# A nanobody against an HMA domain-containing protein

The target is an HMA domain-containing protein from Heyndrickxia.

Target sequence: MENMTVYAKNATDPSQIQLIEHELKKMDGIERVLSDTNDGEIKIEFNPGQLTQREIITKMEELNVHLILEE

Starting nanobody, numbered sequentially along its chain: DVQLVESGGGLVQPGGSLRLSCAASESISSIFAMAWYRQGPGEQRELVAVIMRGGSTYYADSVKGRFTISRDNAKNMVYLLMSNLRPEDTAVYYCNRVFASPWGQGTQVTVSS

This is the structural model for those sequences.
């Protein structure tokens, strides 16, 4: 399992965060998604044998989410 | 950016139905997610429904089972079928790409007996 943290610059509304979580949880290889509606932080735990970090970022960009990655 | 024109709003009785239309100025076939939002008097704008390019949908809990979003990529149209309307559905309804700006003028839906 690997973890990544991203900040969604344009997702300041709880319903927007719920959509992001809903769509991420559909992806095979996502184990856990935790979000903080106060600052747009999204913590993602995923199986690197099934899903890459790049694929997760691409999915969020398809949803028009503007991301800042944390390392 | 895509320009979007909402239409189809009006005055309707509780329990009634309306179909909202959203006409896009550009092709929407490449846009992954289109959405309807609404903003009631003195309230924040809220996400109501989303339709993905592949046809999968997402609905806010307050409208699930009553509203249906659809898209017609050939006509550059997105629709919101609203049934069993309640007074709390009264709002200006907006169409946009998910998480995008700017907003159009919207279309007023008023549910009142």

All structures and binding effects described here are computed predictions, not measurements.

## The CDR2 and CDR3 loops

Step 1. The starting binder is the first reference, and its pose is too uncertain to assign contacts. Does Val50Arg + Val98Leu + Phe99Tyr, in CDR2 and CDR3, leave binding intact?

Prediction: No, it impairs binding. These larger side chains also yield no reliable pose, so contacts cannot explain the loss.

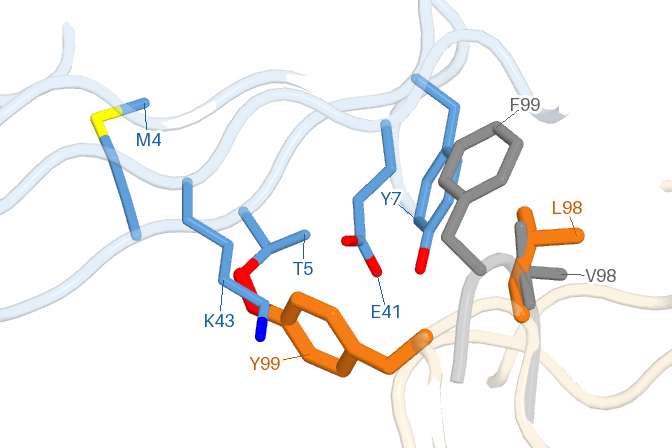
Phe99Tyr and Val98Leu near target Met4, Thr5, Tyr7, Glu41 and Lys43, with the old binder laid onto the new pose (old side chains gray, new ones orange, target residues blue). The close-ups each come from a single predicted structure, whose polar contacts are dashed; a bond that most other predictions lack is treated as absent in the text.

Step 2. Tyr58 in the binder's CDR2 likewise has no known partners. Is the Tyr58Ser variant expected to keep, gain or lose binding?

Prediction: It is likely to lose binding. The pose remains unsettled, leaving no structural explanation.

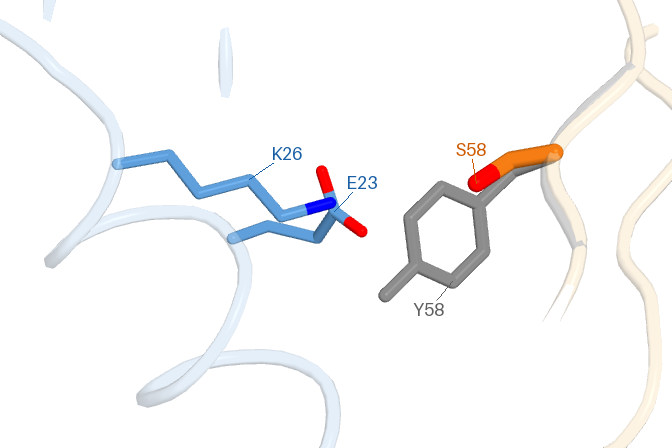
Tyr58Ser near target Glu23 and Lys26, with the old binder laid onto the new pose.

Step 3. What does Val98Ala + Phe99Val, at two CDR3 positions still without defined contacts, do to binding?

Prediction: It enhances binding, and this variant becomes the reference. A credible pose emerges, with Ala98 against the target's Leu19 and Leu63. Val99 nestles among target Asn10, Ala11, Gln16, Ile20 and Val65, while its backbone hydrogen-bonds to Asn10, Asn64 and the backbone of Leu63. The smaller pair probably lets CDR3 approach closely enough for these bonds.

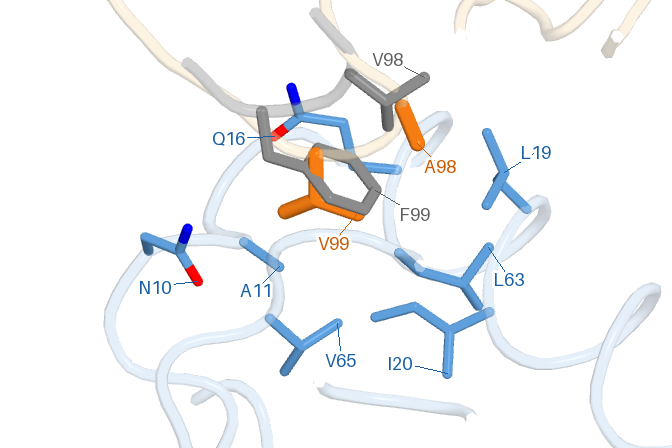
Phe99Val and Val98Ala with target Asn10, Ala11, Gln16, Leu19, Ile20, Leu63 and Val65.

Step 4. Arg97 in CDR3 rests on the target's Asn64 and hydrogen-bonds to it. Does the Arg97Phe variant bind more tightly or more loosely than the reference?

Prediction: Neither; it binds about as well, and Arg97 stays. Phenylalanine only grazes target Leu63 and Asn64, which suggests that the lost hydrogen bond contributes little.

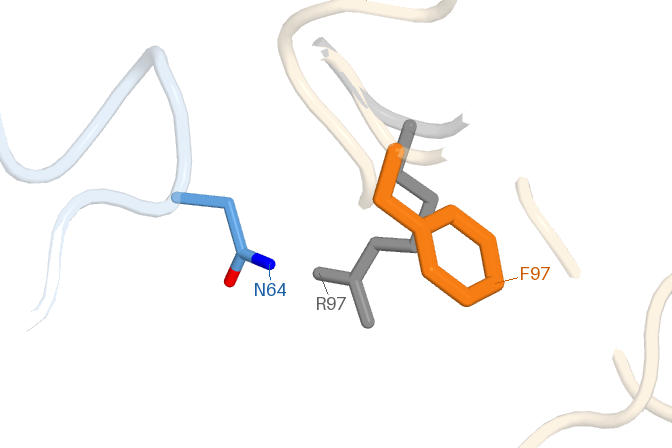
Arg97Phe with target Asn64.

## CDR2 and the helix around target His22

Step 5. In the current reference, the binder's Tyr58 lies against the target's His22. What is the expected effect of Tyr58Ser now?

Prediction: It is expected to enhance binding greatly, and it is carried forward. Ser58 hydrogen-bonds to target His22 and Glu23 and touches Lys26. The binder's framework residues Tyr37, Arg45 and Leu47 gain contacts with target Leu19, Ser15 and His22, respectively. A short polar side chain probably lets this whole face settle against the helix. The contrast with step 2 suggests that the benefit depends on the altered CDR3.

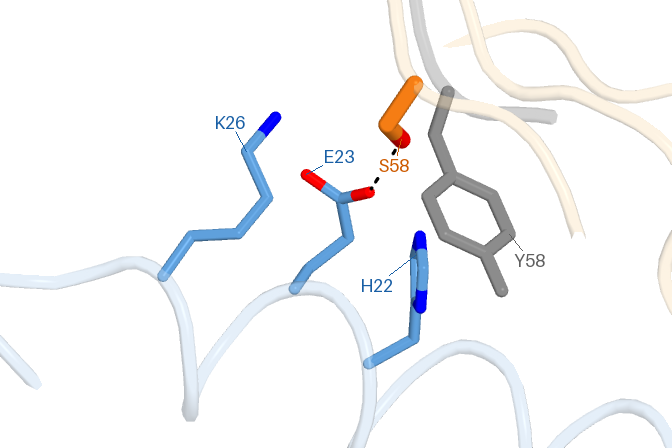
Tyr58Ser with target His22, Glu23 and Lys26.

Step 6. The binder's Ser58 bonds to target His22 and Glu23, and its Val99 sits between target Asn10 and Val65. Could Ser58Tyr + Val99Phe cost the binder some of its grip?

Prediction: Yes, the grip loosens sharply, and the pose becomes uncertain. The restored aromatic rings may obstruct a close approach. This variant differs from the start only by Ala98, so that replacement alone does not secure the pose.

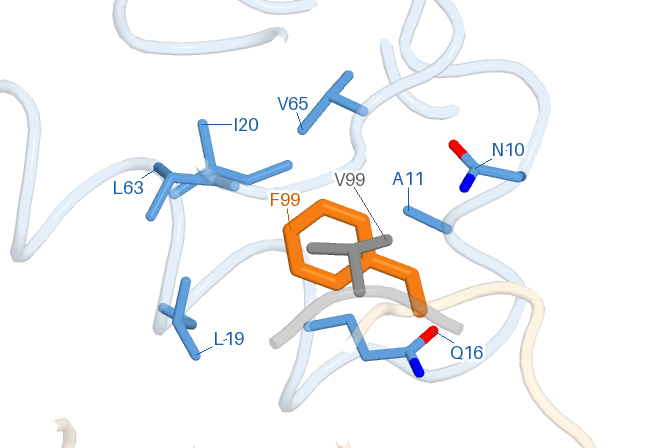
Val99Phe laid onto the reference pose, with target Asn10, Ala11, Gln16, Leu19, Ile20, Leu63 and Val65.

Step 7. In CDR2, Met52 contacts the target's Leu63, while Gly55 has no consistent partner. Does Met52Ile + Gly55Val leave binding intact?

Prediction: Yes, essentially untouched, and the reference stands. Ile52 keeps the nonpolar contact with target Leu63, and Val55 finds no lasting partner. The binder's Arg53 gains a salt bridge to target Glu62, with no evident net benefit.

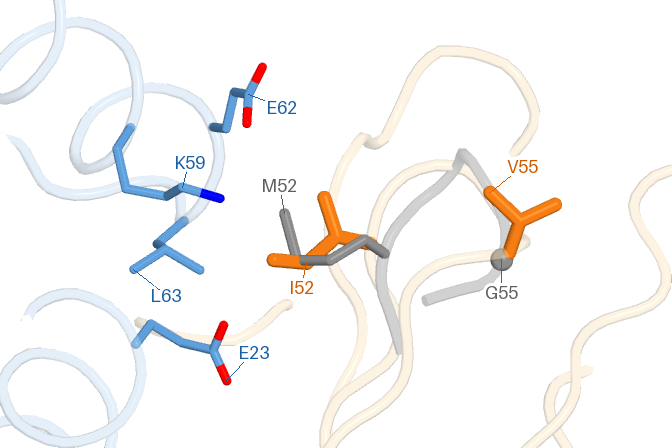
Met52Ile and Gly55Val with target Glu23, Lys59, Glu62 and Leu63.

## CDR3 and the target's loops

Step 8. Ser101 in CDR3 hydrogen-bonds to the target's Thr12. Is the Ser101Glu variant expected to keep, gain or lose binding?

Prediction: It is likely to keep it, and Ser101 stays. Glutamate also bonds to target Thr12, so this position seems to tolerate extra length and a negative charge.

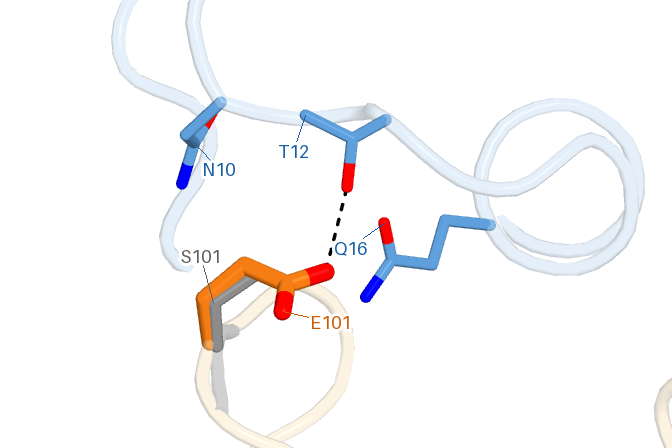
Ser101Glu with target Asn10, Thr12 and Gln16.

Step 9. The binder's Met52 touches target Leu63, its Ser58 bonds to His22 and Glu23, and its Val99 bonds to Asn10, Leu63 and Asn64. What does Met52Ile + Ser58Tyr + Val99Phe do to binding?

Prediction: It severely impairs binding, and no dependable pose remains. Ile52 is tolerated in step 7, while the other two replacements reproduce the loss in step 6, making the aromatic pair the likely cause.

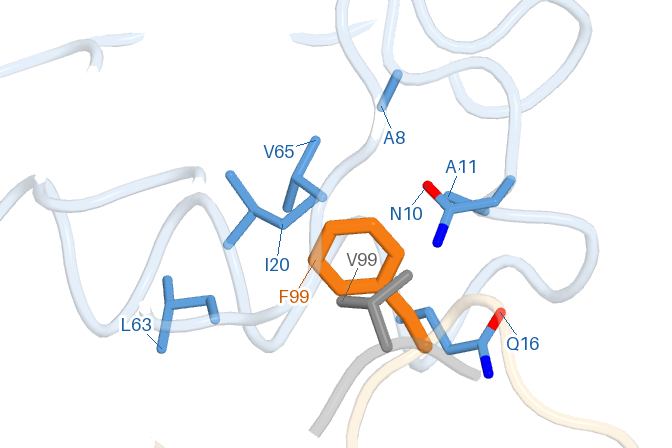
Val99Phe laid onto the reference pose, with target Ala8, Asn10, Ala11, Gln16, Ile20, Leu63 and Val65.

## CDR1 and its neighboring loops

Step 10. Phe32 in CDR1 leans on the target's Glu62, and the binder's Ser58 contacts target His22, Glu23 and Lys26. Does the Phe32Val + Ser58Lys variant bind more tightly or more loosely than the reference?

Prediction: Far more loosely, with no trustworthy pose. Lysine may be too long for the serine's site and may be repelled by target Lys26, but its effect cannot be separated from that of Val32.

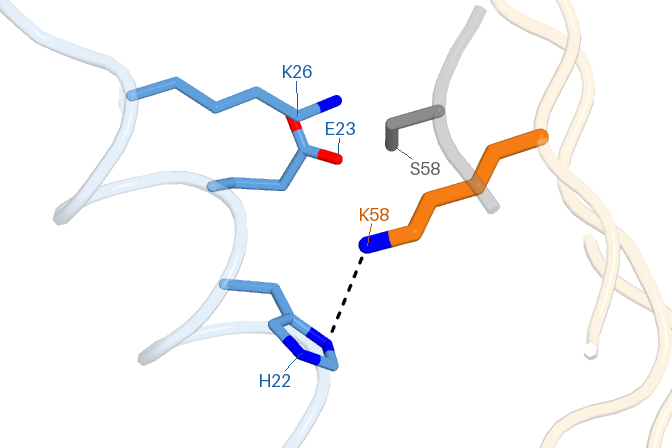
Ser58Lys with target His22, Glu23 and Lys26.

Step 11. Thr57 in CDR2 only brushes the target's Lys26, as Asn96 in CDR3 does its Gln16. What is the expected effect of Thr57Ser + Asn96Ile?

Prediction: It is expected to diminish binding greatly. Both new residues remain marginal contacts. Elsewhere, the binder's Tyr37, Arg45 and Ser101 lose contacts with target Gln16, Ser15 and Thr12, respectively, although its Met52 gains Glu62. The binder may have shifted, but the local contacts do not show which replacement is responsible.

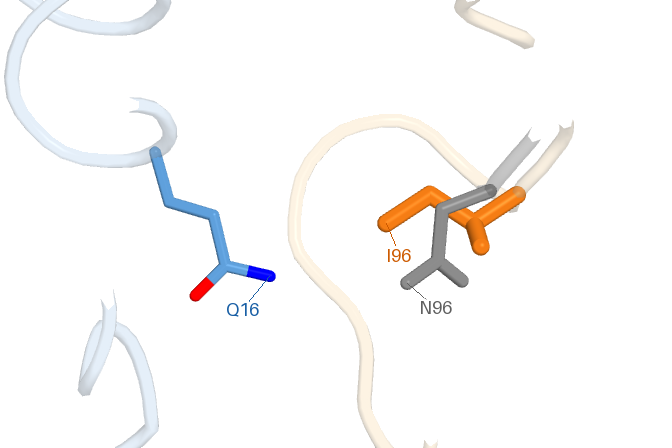
Asn96Ile with target Gln16.

Step 12. In CDR1, Phe32 rests on the target's Glu62 and Ala35 scarcely reaches its Leu19. Arg97 in CDR3 now only skims target Leu63 and Asn64. Could Phe32Arg + Ala35Val + Arg97Lys cost the binder some of its grip?

Prediction: No, the grip tightens, and all three enter the reference. Arg32 retains the contact with target Glu62 and hydrogen-bonds to the backbone of Glu61, while the binder's Met52 also reaches Glu62. Val35 meets target Leu19, which the binder's Tyr37 and Ala98 release, and Lys97 stays peripheral. A positive charge beside glutamates and a fuller nonpolar contact are both plausible benefits, though neither is tested alone.

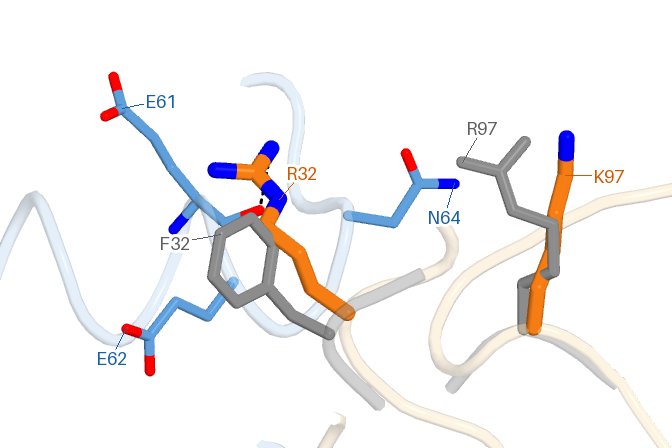
Phe32Arg and Arg97Lys with target Glu61, Glu62 and Asn64.

Step 13. The binder's Val35 touches target Leu19, and its Ser58 now bonds to Glu23 and contacts Lys26. Does Val35Leu + Ser58Ala leave binding intact?

Prediction: No, it impairs binding heavily, and the pose can no longer be trusted. Leucine may crowd target Leu19, and alanine lacks the hydroxyl that bonds to Glu23. Either could account for the loss.

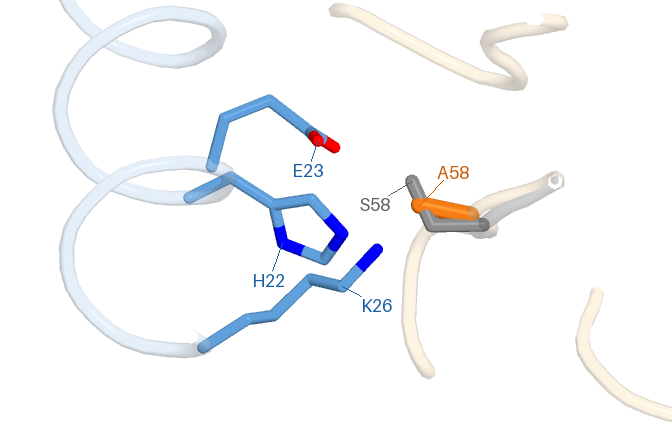
Ser58Ala laid onto the reference pose, with target His22, Glu23 and Lys26.

## Around target Gln16 and Leu19

Step 14. The binder's Val99 sits beside target Ala11, Ile20 and Val65, with backbone bonds to Asn10, Leu63 and Asn64. Is the Val99Phe variant expected to keep, gain or lose binding?

Prediction: It is likely to lose much of its binding. Phe99 touches the same pocket, but its backbone bonds vanish, as does the bond from the binder's Ala100 to target Gln16. New bonds from the binder's Tyr37 and Ser58 to target Ser15 and His22 do not compensate. The ring probably props CDR3 away from the surface.

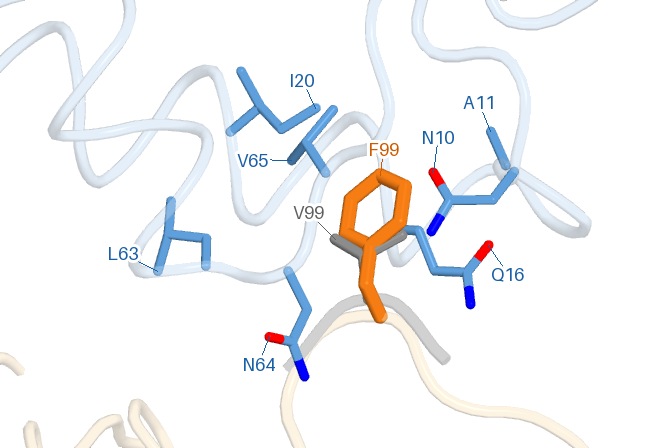
Val99Phe with target Asn10, Ala11, Gln16, Ile20, Leu63, Asn64 and Val65.

Step 15. Val35 in CDR1 sits against the target's Leu19. What does Val35Met do to binding?

Prediction: It greatly impairs binding and leaves the pose undefined. Methionine is nonpolar too, so its length is the likely problem. The result with leucine in step 13 is consistent with a tight space here.

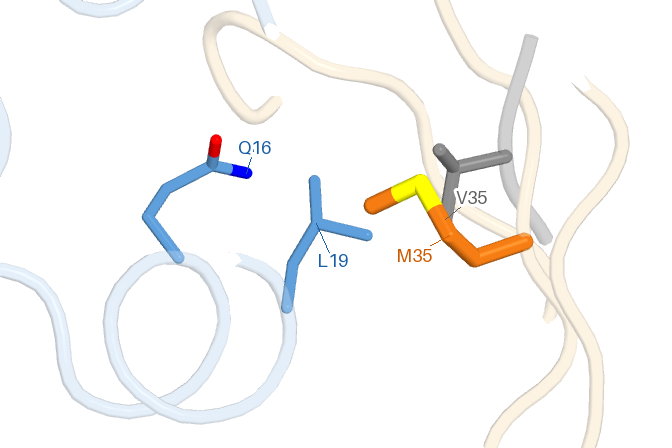
Val35Met with target Gln16 and Leu19.

Step 16. The binder's Val99 makes nonpolar contacts with target Ala11, Ile20 and Val65 alongside its backbone bonds. Does the Val99Ser variant bind more tightly or more loosely than the reference?

Prediction: Much more loosely. Ser99 touches only target Asn64 and makes none of those bonds. The binder's Arg45 loses its salt bridge to target Asp13, and hydrogen bonds gained elsewhere do not offset the losses. Serine is probably too small and polar to seat the loop in this pocket.

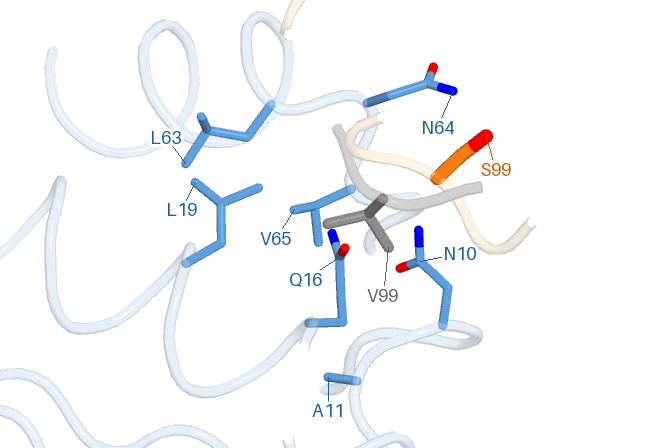
Val99Ser with target Asn10, Ala11, Gln16, Leu19, Leu63, Asn64 and Val65.

Step 17. Ser101 in CDR3 now makes only glancing contact with the target's Thr12. What is the expected effect of Ser101Thr?

Prediction: It is expected to have little effect, and serine is retained. Threonine touches target Thr12 just as lightly, so its extra methyl group apparently has little to engage.

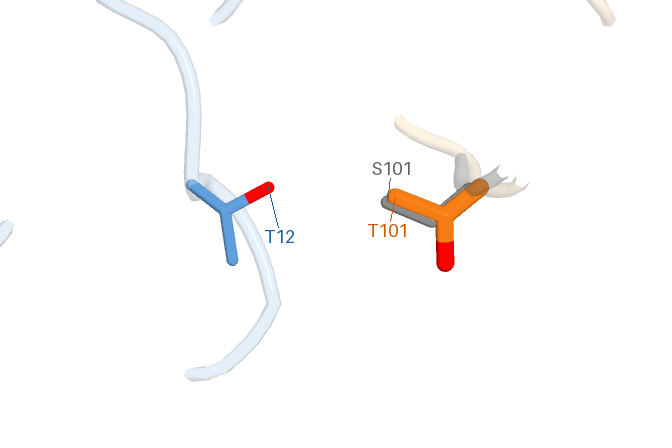
Ser101Thr with target Thr12.

Step 18. In CDR3, Val99 occupies the pocket by target Ile20 and Val65, and the backbone of Ala100 bonds to target Gln16. Could Val99Ile + Ala100Gly cost the binder some of its grip?

Prediction: Yes, the grip loosens greatly. Ile99 keeps its backbone bonds to target Leu63 and Asn64 but loses the bond to Asn10 and the contact with Val65. Gly100 no longer bonds to target Gln16, and the binder's Tyr37 and Val50 release Gln16 and Glu23, respectively. Isoleucine's added bulk, glycine's flexibility or both may unsettle the loop.

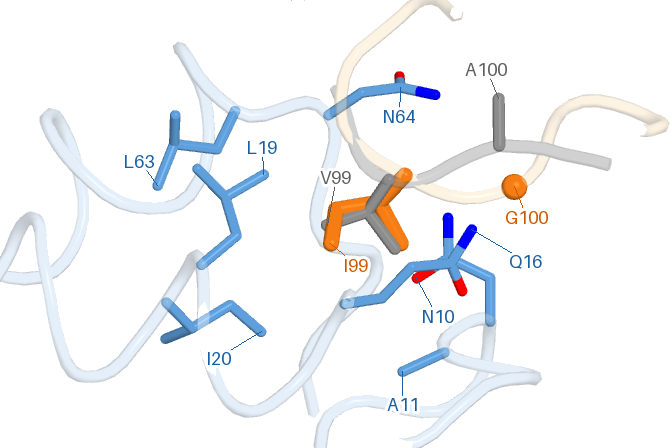
Val99Ile and Ala100Gly with target Asn10, Ala11, Gln16, Leu19, Ile20, Leu63 and Asn64.

## The interface as a whole

The best design is the reference from step 12, carrying Phe32Arg + Ala35Val + Tyr58Ser + Arg97Lys + Val98Ala + Phe99Val. It has a confidently modelled interface and is predicted to bind far better than the start.

Final sequence: DVQLVESGGGLVQPGGSLRLSCAASESISSIRAMVWYRQGPGEQRELVAVIMRGGSTSYADSVKGRFTISRDNAKNMVYLLMSNLRPEDTAVYYCNKAVASPWGQGTQVTVSS

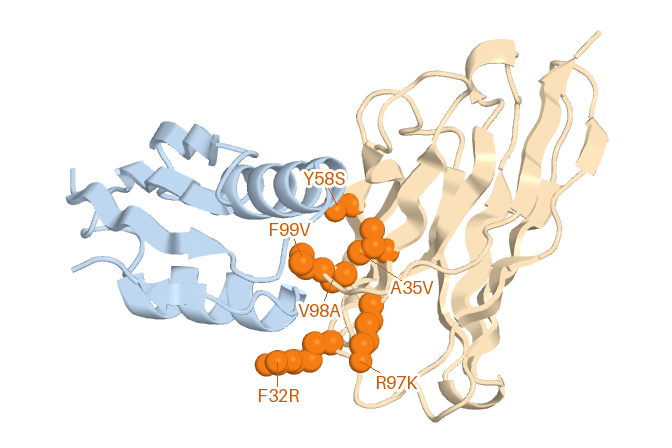
The final complex, with the target pale blue, the binder pale orange and side chains that differ from the start as orange spheres.

The predictions favor a close fit made with compact side chains. Valine at binder position 99 suits the pocket by target Ala11, Ile20 and Val65 while allowing backbone bonds to Asn10, Leu63 and Asn64. The binder's flanking Ala98 and Ala100 meet target Leu63 and Gln16. With that CDR3 in place, position 58 favors small, polar serine facing target Glu23, and position 35 favors valine against Leu19.

Around this core, the favored design puts Arg32 beside target Glu61 and Glu62, and nonpolar Val50 and Met52 against Leu19 and Leu63. Its framework residues Tyr37, Gln44, Arg45, Leu47 and Trp103 cover the target from Asp13 to His22, including a salt bridge from Arg45 to Asp13. Binder positions 55, 97 and 101 appear tolerant of the replacements tried.

The predictions argue against phenylalanine or serine at 99, methionine at 35 and, once CDR3 is seated, tyrosine at 58. Leu35, Lys58, Ala58, Val32, Ser57, Ile96, Ile99 and Gly100 also call for caution in the binder, although each appears only in combination with another replacement.